# Designing a nanobody against a HicB-like antitoxin

A site that combines exposed backbone, hydrocarbon side chains and acidic groups poses a problem of balance: a binder must displace water from the nonpolar parts without leaving the polar ones unpartnered. Here the site consists of strands and helices on a bacterial HicB-like antitoxin domain-containing protein, and the binder is a 117-residue nanobody.

Target sequence: MSQKQQFTAIIEREGDGYVSLCPQLDIASQGNTVEEAKNNLIEALELFFEVTDPTEVRSRLHSEVFVTNLEVIVG

Starting nanobody: EVQLVESGGGLVQPGRSLTLSCAASGFTSSIVIAGWYRQAPGKQRELVAAIDDEATNYADSVKGRFTISRDNAKNSIYLQMNSLRPEDTALYYCAALIYEGRLTLYWGQGTQVTVSS

In silico complex, binder last:
Amino acid sequence: MSQKQQFTAIIEREGDGYVSLCPQLDIASQGNTVEEAKNNLIEALELFFEVTDPTEVRSRLHSEVFVTNLEVIVG
Amino acid sequence: EVQLVESGGGLVQPGRSLTLSCAASGFTSSIVIAGWYRQAPGKQRELVAAIDDEATNYADSVKGRFTISRDNAKNSIYLQMNSLRPEDTALYYCAALIYEGRLTLYWGQGTQVTVSS
């Protein structure tokens, strides 16, 4: 029986659509809406786990991902 | 632009065979992982078969009847479907994780397979 595991999705607008990224595995997808890009990313991750050897998963997986804000002077 | 184009669908009688093909283009790297999905009317899309370098996995409903394969020189993915049943009727989609800096999933537009008397 499969188990649920939590992953981070970062979704951003790109042109007329959206791109989605899982930073833990450096796997991406896209869609015409935020929800589509999210769902397509879920499918990408599930396909990856379907056939990928656990050793390769561990080598690709980033153990910790932090999201924060920065203030920079531009211009 | 990455494109996946499926072909080989059609109307066939139960017990017959079809081969689906998926031609991928628009990238300079390689296909890392590929899969075939299907969606019957009113149902969710489901993974039918997946392949990486040499490992394969199949949905229980198609094991022993369907075979996924790939030709890296042609950037093509195939699904050999034998002993077709009416319940295999669906729109079949090719999907591929392609590496260009990161693995990105792309989808084809689908090819219809109809199994009917």
């Amino acid at each position: 029986m499969s188990q649920k595991q939590q992953f981070t999705a970062i979704i951003e607008r790109e042109g007329d659509g959206y791109v989605s990224l899982c930073p833990q595995l450096d796997i991406a997808s896209q869609g015409n809406t935020v929800e589509e890009a999210k769902n397509n990313l879920i499918e990408a991750l599930e396909l990856f786990f379907e056939v990928t050897d656990p050793t390769e998963v561990r080598s690709r997986l980033h153990s910790e991902v932090f999201v924060t804000n920065l203030e920079v002077i531009v211009g | 632009e990455v494109q996946l184009v499926e072909s080989g669908g059609g109307l066939v009688q139960p017990g017959r065979s079809l081969t689906l093909s998926c031609a991928a283009s628009g990238f300079t790297s390689s296909i890392v992982i590929a899969g075939w999905y299907r969606q019957a009317p009113g149902k969710q899309r489901e993974l039918v078969a997946a392949i990486d370098d040499e490992a394969t996995n199949y949905a229980d409903s198609v094991k022993g009847r369907f075979t996924i394969s790939r030709d890296n020189a042609k950037n093509s993915i195939y699904l050999q479907m034998n002993s077709l049943r009416p319940e295999d009727t669906a729109l079949y989609y090719c999907a591929a994780l392609i590496y260009e800096g990161r693995l990105t999933l792309y989808w084809g537009q689908g090819t219809q397979v109809t199994v009917s008397s």

All structures, and all judgments of whether an edit helps, harms or preserves binding, are computed rather than measured. Numbering is sequential along each chain and follows no antibody scheme.

At the start, the binder's CDR3 loop pairs with the backbone of target Asp26 and Ala28, while CDR1, CDR2 and the framework meet the helix bearing target Glu43 through Val51. Each trial edits the best binder so far, called the working design.

(1) Ala50 to Arg, Asp52 to His, Asn57 to His and Leu105 to Trp come together. Binder Ala50 and Asn57 touch target Glu50, Asp52 touches target Val51, and Leu105 rests on target Glu43 and Ala44. With these edits, predicted binding stays put, and none is kept. Arg50 forms a salt bridge with target Glu50 and Trp105 reaches target Asn40 and Leu47, but position 57 loses its hydrogen bond. Gains and losses may cancel.

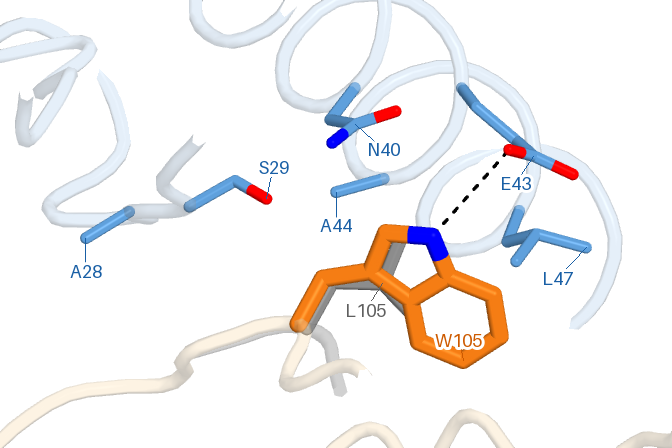
Leu105 to Trp, with the old side chain gray, the new one orange, and target Ala28, Asn40, Glu43, Ala44 and Leu47 blue. Throughout, dashed lines are the polar contacts of just the one model drawn; the text follows the consensus of the predictions, so the two can differ.

(2) Gly35 to Ala alters a CDR1 residue that grazes target Leu47. The edit leaves the binder's modelled hold about as it was, and is set aside. The new methyl group meets that leucine, but perhaps buries too little surface to matter.

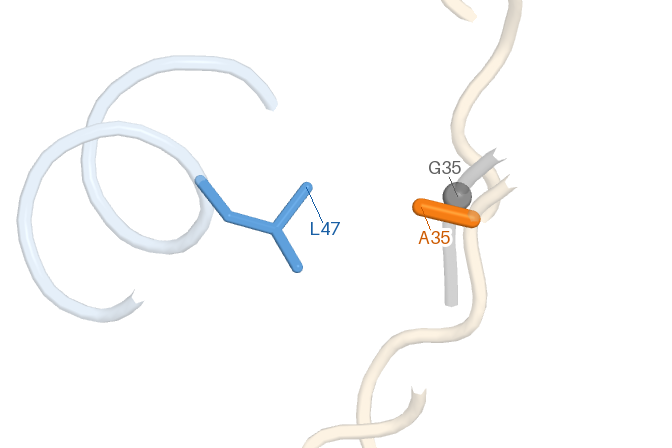
Gly35 to Ala beside target Leu47.

(3) Asn57 to Ser shortens a CDR2 side chain that hydrogen-bonds to target Glu50. Per the model, binding moves upward, and Ser57 enters the working design. Serine keeps the hydrogen bond, while binder Ala50 loses touch with the same glutamate. The contacts do not explain the gain.

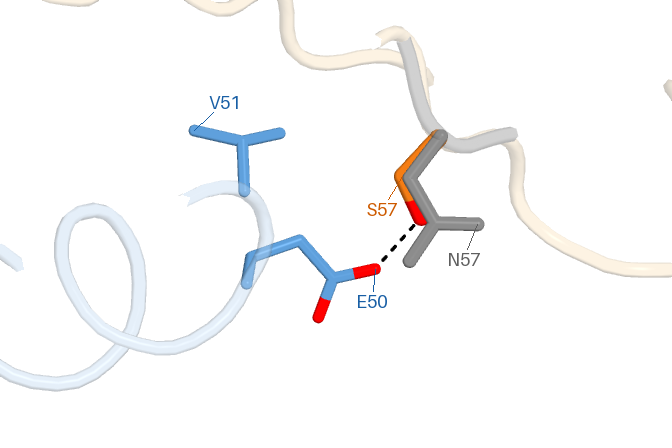
Asn57 to Ser beside target Glu50 and Val51.

(4) Thr104 to Leu replaces a CDR3 residue lying against target Ala28. Affinity is predicted to decrease, so threonine stays. Leucine still touches that alanine, but the neighbouring binder Leu105 loses its backbone hydrogen bond to target Gln30, suggesting that the edit disturbs the strand pairing.

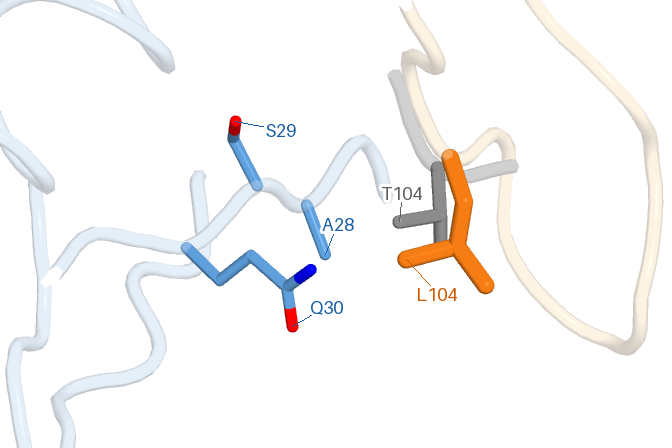
Thr104 to Leu beside target Ala28, Ser29 and Gln30.

(5) Ser30 to Thr modifies a CDR1 position with no lasting target contact. Computed affinity holds steady, and the edit is dropped. Threonine finds no partner either, which probably accounts for the result.

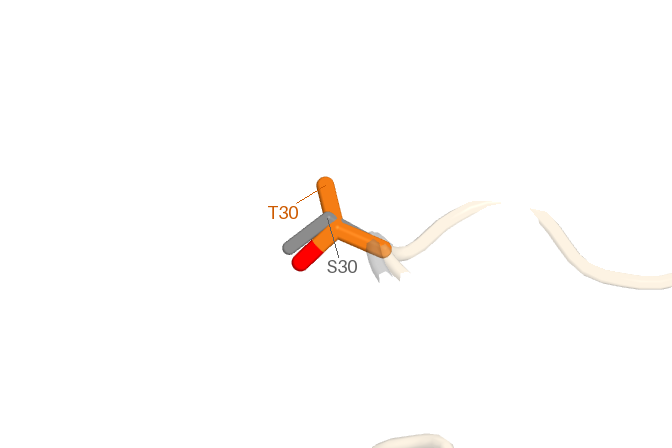
Ser30 to Thr, with no target residue near enough to draw.

(6) Leu105 to Phe changes a side chain that rests on target Glu43 and Ala44, at a position whose backbone bonds to target Ala28 and Gln30. The variant's affinity is estimated to be far higher, and it becomes the working design. The ring keeps the old contacts and reaches target Asn40 and Leu47, while the backbone adds a hydrogen bond to target Ser29. Binder Trp107 gains one to target Asn40, although binder Arg45 loses its salt bridge to target Glu43. Phenylalanine probably fills the space between strand and helix more completely.

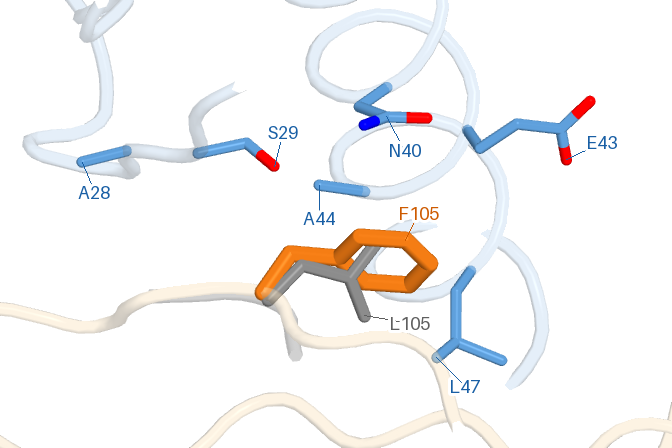
Leu105 to Phe among target Ala28, Ser29, Asn40, Glu43, Ala44 and Leu47.

(7) Ile33 to Val, Thr56 to Asp, Arg102 to Ser and Tyr106 to Arg come together. Ile33 covers target Leu47, Phe48 and Val51, Thr56 grazes that valine, Arg102 pairs with target Asp26, and Tyr106 leans on target Gln30. If you make these edits, predicted binding goes down, so all are discarded. Val33 reaches only target Leu47, Ser102 disengages, Arg106 scarcely meets its partner, and binder Asp52 lies near the like charge of target Glu56. Any of these could contribute.

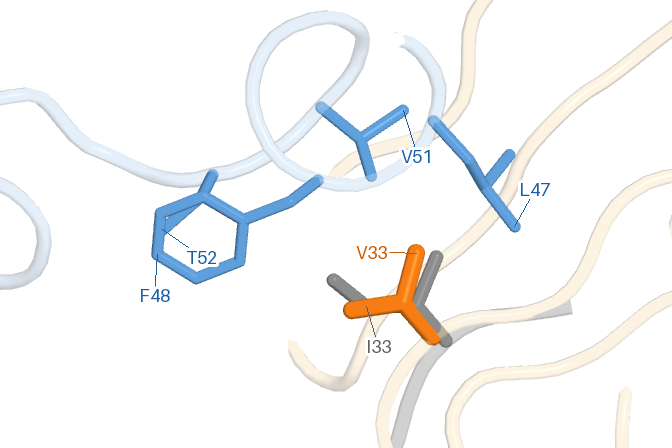
Ile33 to Val beside target Leu47, Phe48, Val51 and Thr52.

(8) Leu97 to Asn puts an amide where CDR3 touches target Leu47 and Phe48. It leaves the modelled hold looser, and leucine is retained. Asparagine hydrogen-bonds to the backbone of target Ala44 but gives up both nonpolar contacts. The new bond probably cannot repay the lost packing and the cost of stripping water from an amide.

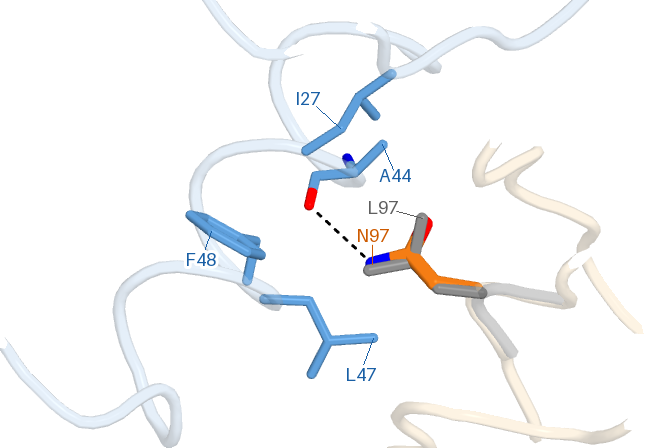
Leu97 to Asn among target Ile27, Ala44, Leu47 and Phe48.

(9) Ser29 to Gly, Glu54 to Arg, Ala55 to Ser and Tyr99 to Asp come together. Of the old residues, only Ala55 reaches the target, brushing its Val51. Per the model, binding moves upward, and all four edits are carried forward. Ser55 hydrogen-bonds to the backbone of target Val51, Arg54 just reaches target Glu56, and binder Tyr37 meets target Glu43. Gly29 and Asp99 stay out of contact. The new bond and the charge reversal near an acid are plausible causes, but neither is isolated.

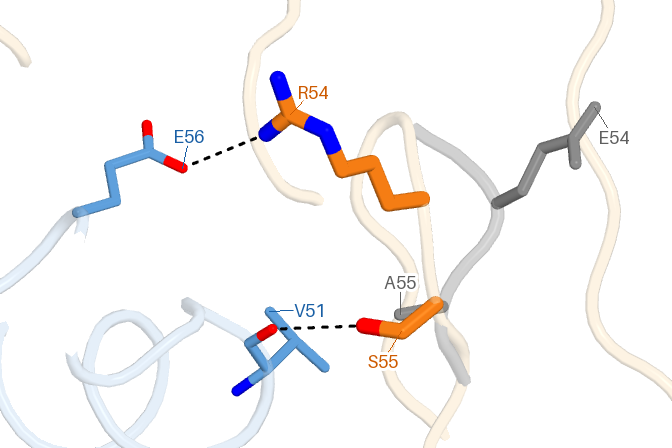
Ala55 to Ser and Glu54 to Arg beside target Val51 and Glu56.

(10) Asp52 to Ser, Arg54 to Glu, Thr104 to Phe and Phe105 to Gly come together. The old residues touch, respectively, target Val51, Glu56 (lightly), Ala28 and the helix around Ala44. Affinity is expected to decrease sharply, and the working design stands. Gly105 keeps the backbone bonds but loses all contact with the helix, and Glu54 disengages. Ser52 bonds to the backbone of target Val51, and Phe104 still meets target Ala28. Losing the ring at 105 is a likely cause, though the other edits may share the blame.

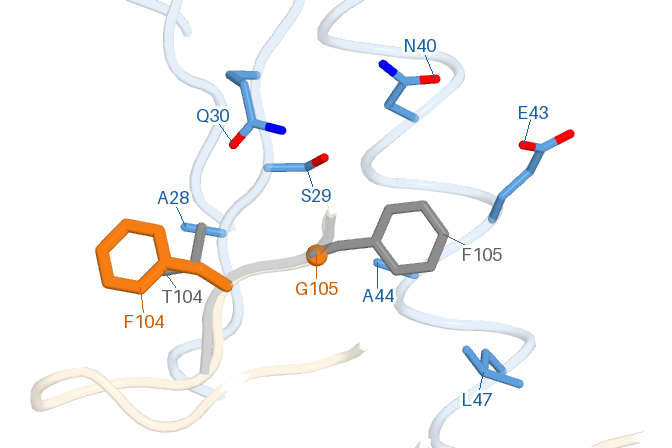
Phe105 to Gly and Thr104 to Phe among target Ala28, Gln30, Asn40, Glu43, Ala44 and Leu47.

(11) Arg102 to Gln modifies a residue that touches target Leu21 and forms a salt bridge with target Asp26. Computed affinity holds steady, and arginine stays. Glutamine hydrogen-bonds to the same aspartate and touches target Ala28. The salt bridge may be worth little, as is common for ion pairs open to water.

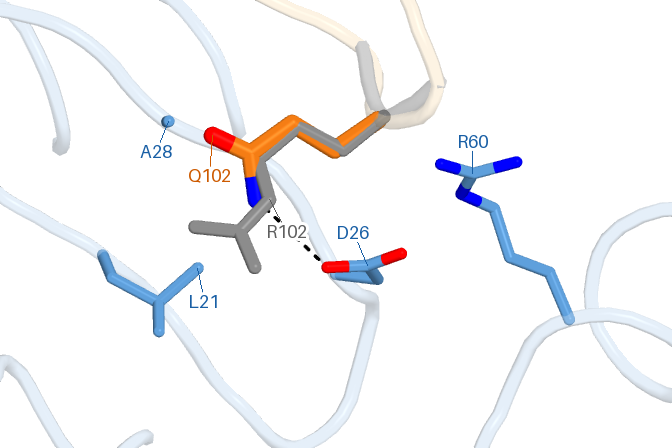
Arg102 to Gln beside target Leu21, Asp26, Ala28 and Arg60.

(12) Phe105 to Leu exchanges the ring touching target Asn40, Glu43, Ala44 and Leu47 for the starting residue. The variant's affinity is estimated to be lower than that of the working design, which stands. Leucine keeps the backbone bonds but misses target Asn40 and Leu47, and binder Tyr37, Leu47 and Trp107 also lose contacts. The ring may help seat the nearby framework as well as fill space.

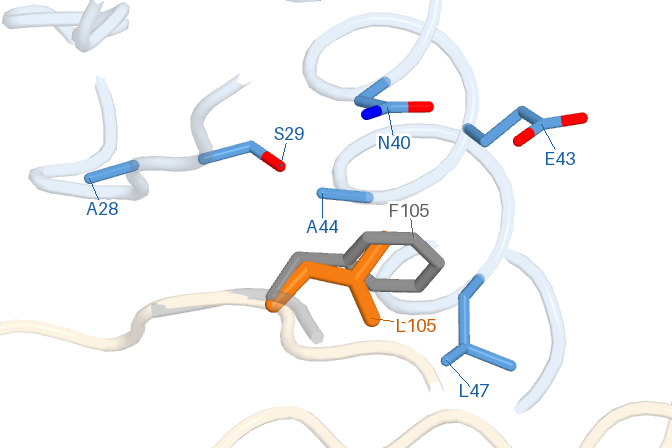
Phe105 to Leu among target Ala28, Ser29, Asn40, Glu43, Ala44 and Leu47.

(13) Ser30 to Arg, Asp52 to Asn, Ser55 to Ala and Thr104 to Asn come together. Ser30 has no partner, Asp52 and Ser55 meet target Val51, and Thr104 meets target Ala28. If you make these edits, predicted binding stays put, and none is adopted. Ala55 loses the hydrogen bond to the backbone of target Val51 while Asn52 gains one, so one donor may substitute for the other. Arg30 remains free, and Asn104 only brushes target Ala28.

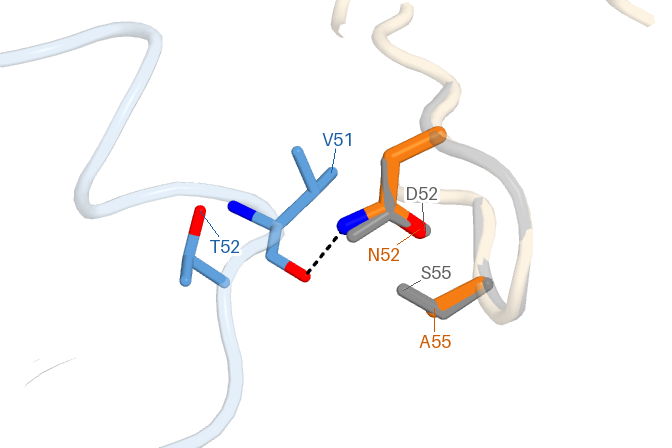
Asp52 to Asn and Ser55 to Ala beside target Val51 and Thr52.

(14) Phe105 to Ser puts a small polar group where the ring meets the target helix from Asn40 to Leu47. It leaves the modelled hold looser, and is not kept. Serine hydrogen-bonds to target Ser29 and preserves the strand pairing, but on the helix touches only Ala44. Polar bonds apparently cannot replace the surface that the ring buries.

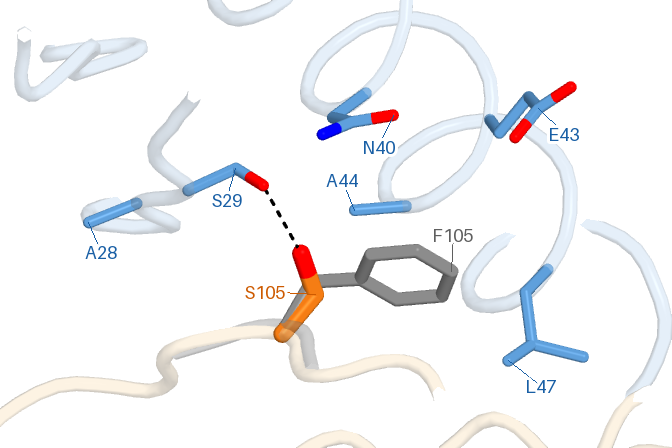
Phe105 to Ser among target Ala28, Ser29, Asn40, Glu43, Ala44 and Leu47.

(15) Tyr106 to Phe removes the hydroxyl from a ring leaning on target Gln30. Per the model, binding moves neither up nor down, and tyrosine stays. Phenylalanine makes the same contact, suggesting that the hydroxyl contributes little.

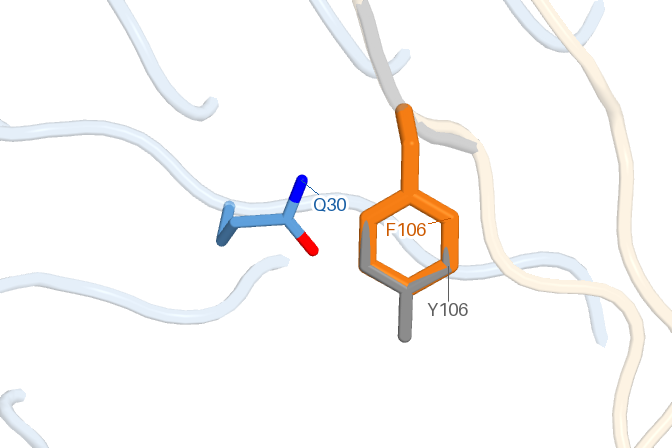
Tyr106 to Phe beside target Gln30.

(16) Arg102 to Tyr replaces the charged side chain touching target Leu21 and Asp26. Affinity is expected to stay about level, and the working design is unchanged. Tyrosine lies against target Leu21, Asp26 and Ala28 without a salt bridge. As with glutamine, a neutral side chain that maintains contact seems sufficient.

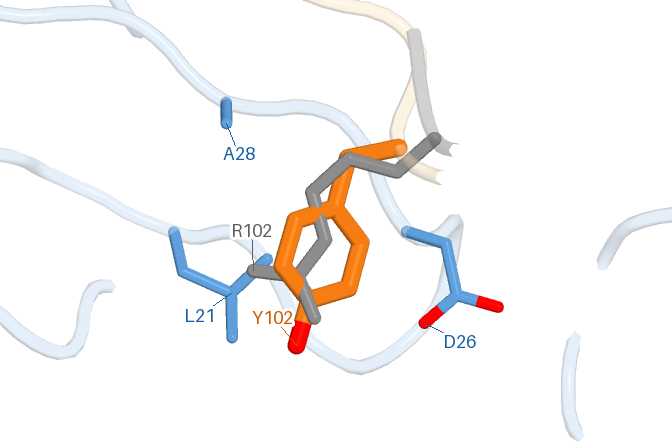
Arg102 to Tyr beside target Leu21, Asp26 and Ala28.

The best design overall is the one from trial 9, which is predicted to bind far better than the start. It carries Ser29 to Gly, Glu54 to Arg, Ala55 to Ser, Asn57 to Ser, Tyr99 to Asp and Leu105 to Phe.

Final nanobody: EVQLVESGGGLVQPGRSLTLSCAASGFTGSIVIAGWYRQAPGKQRELVAAIDDRSTSYADSVKGRFTISRDNAKNSIYLQMNSLRPEDTALYYCAALIDEGRLTFYWGQGTQVTVSS

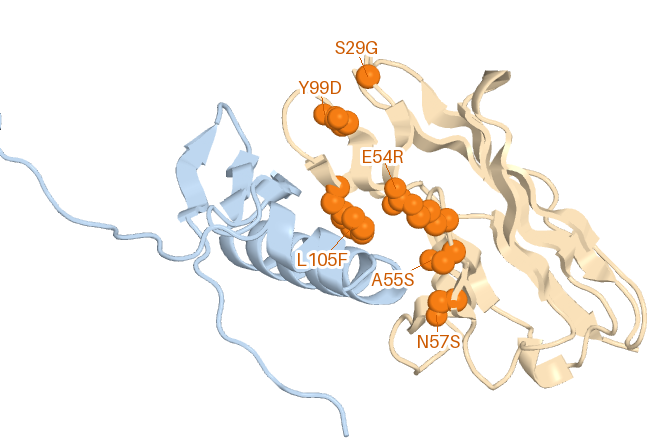
The final complex, with the target pale blue, the binder pale orange and side chains that differ from the start as orange spheres.

Against this target, the predictions favor a CDR3 that pairs with the target strand through the backbone of binder positions 103 and 105, and sets phenylalanine at 105 against the helix. They favor nonpolar cover for target Leu47, Phe48 and Val51, supplied by binder Leu97 and probably Ile33. In CDR2 they prefer serine to asparagine at 57, facing target Glu50. Less certainly, they favor a hydrogen-bond donor for the backbone of target Val51 and a positive charge near target Glu56. Binder position 102 accepts arginine, glutamine or tyrosine, and 106 accepts tyrosine or phenylalanine. The changes to avoid are a smaller side chain at 105, a polar one such as asparagine at 97, and leucine at 104.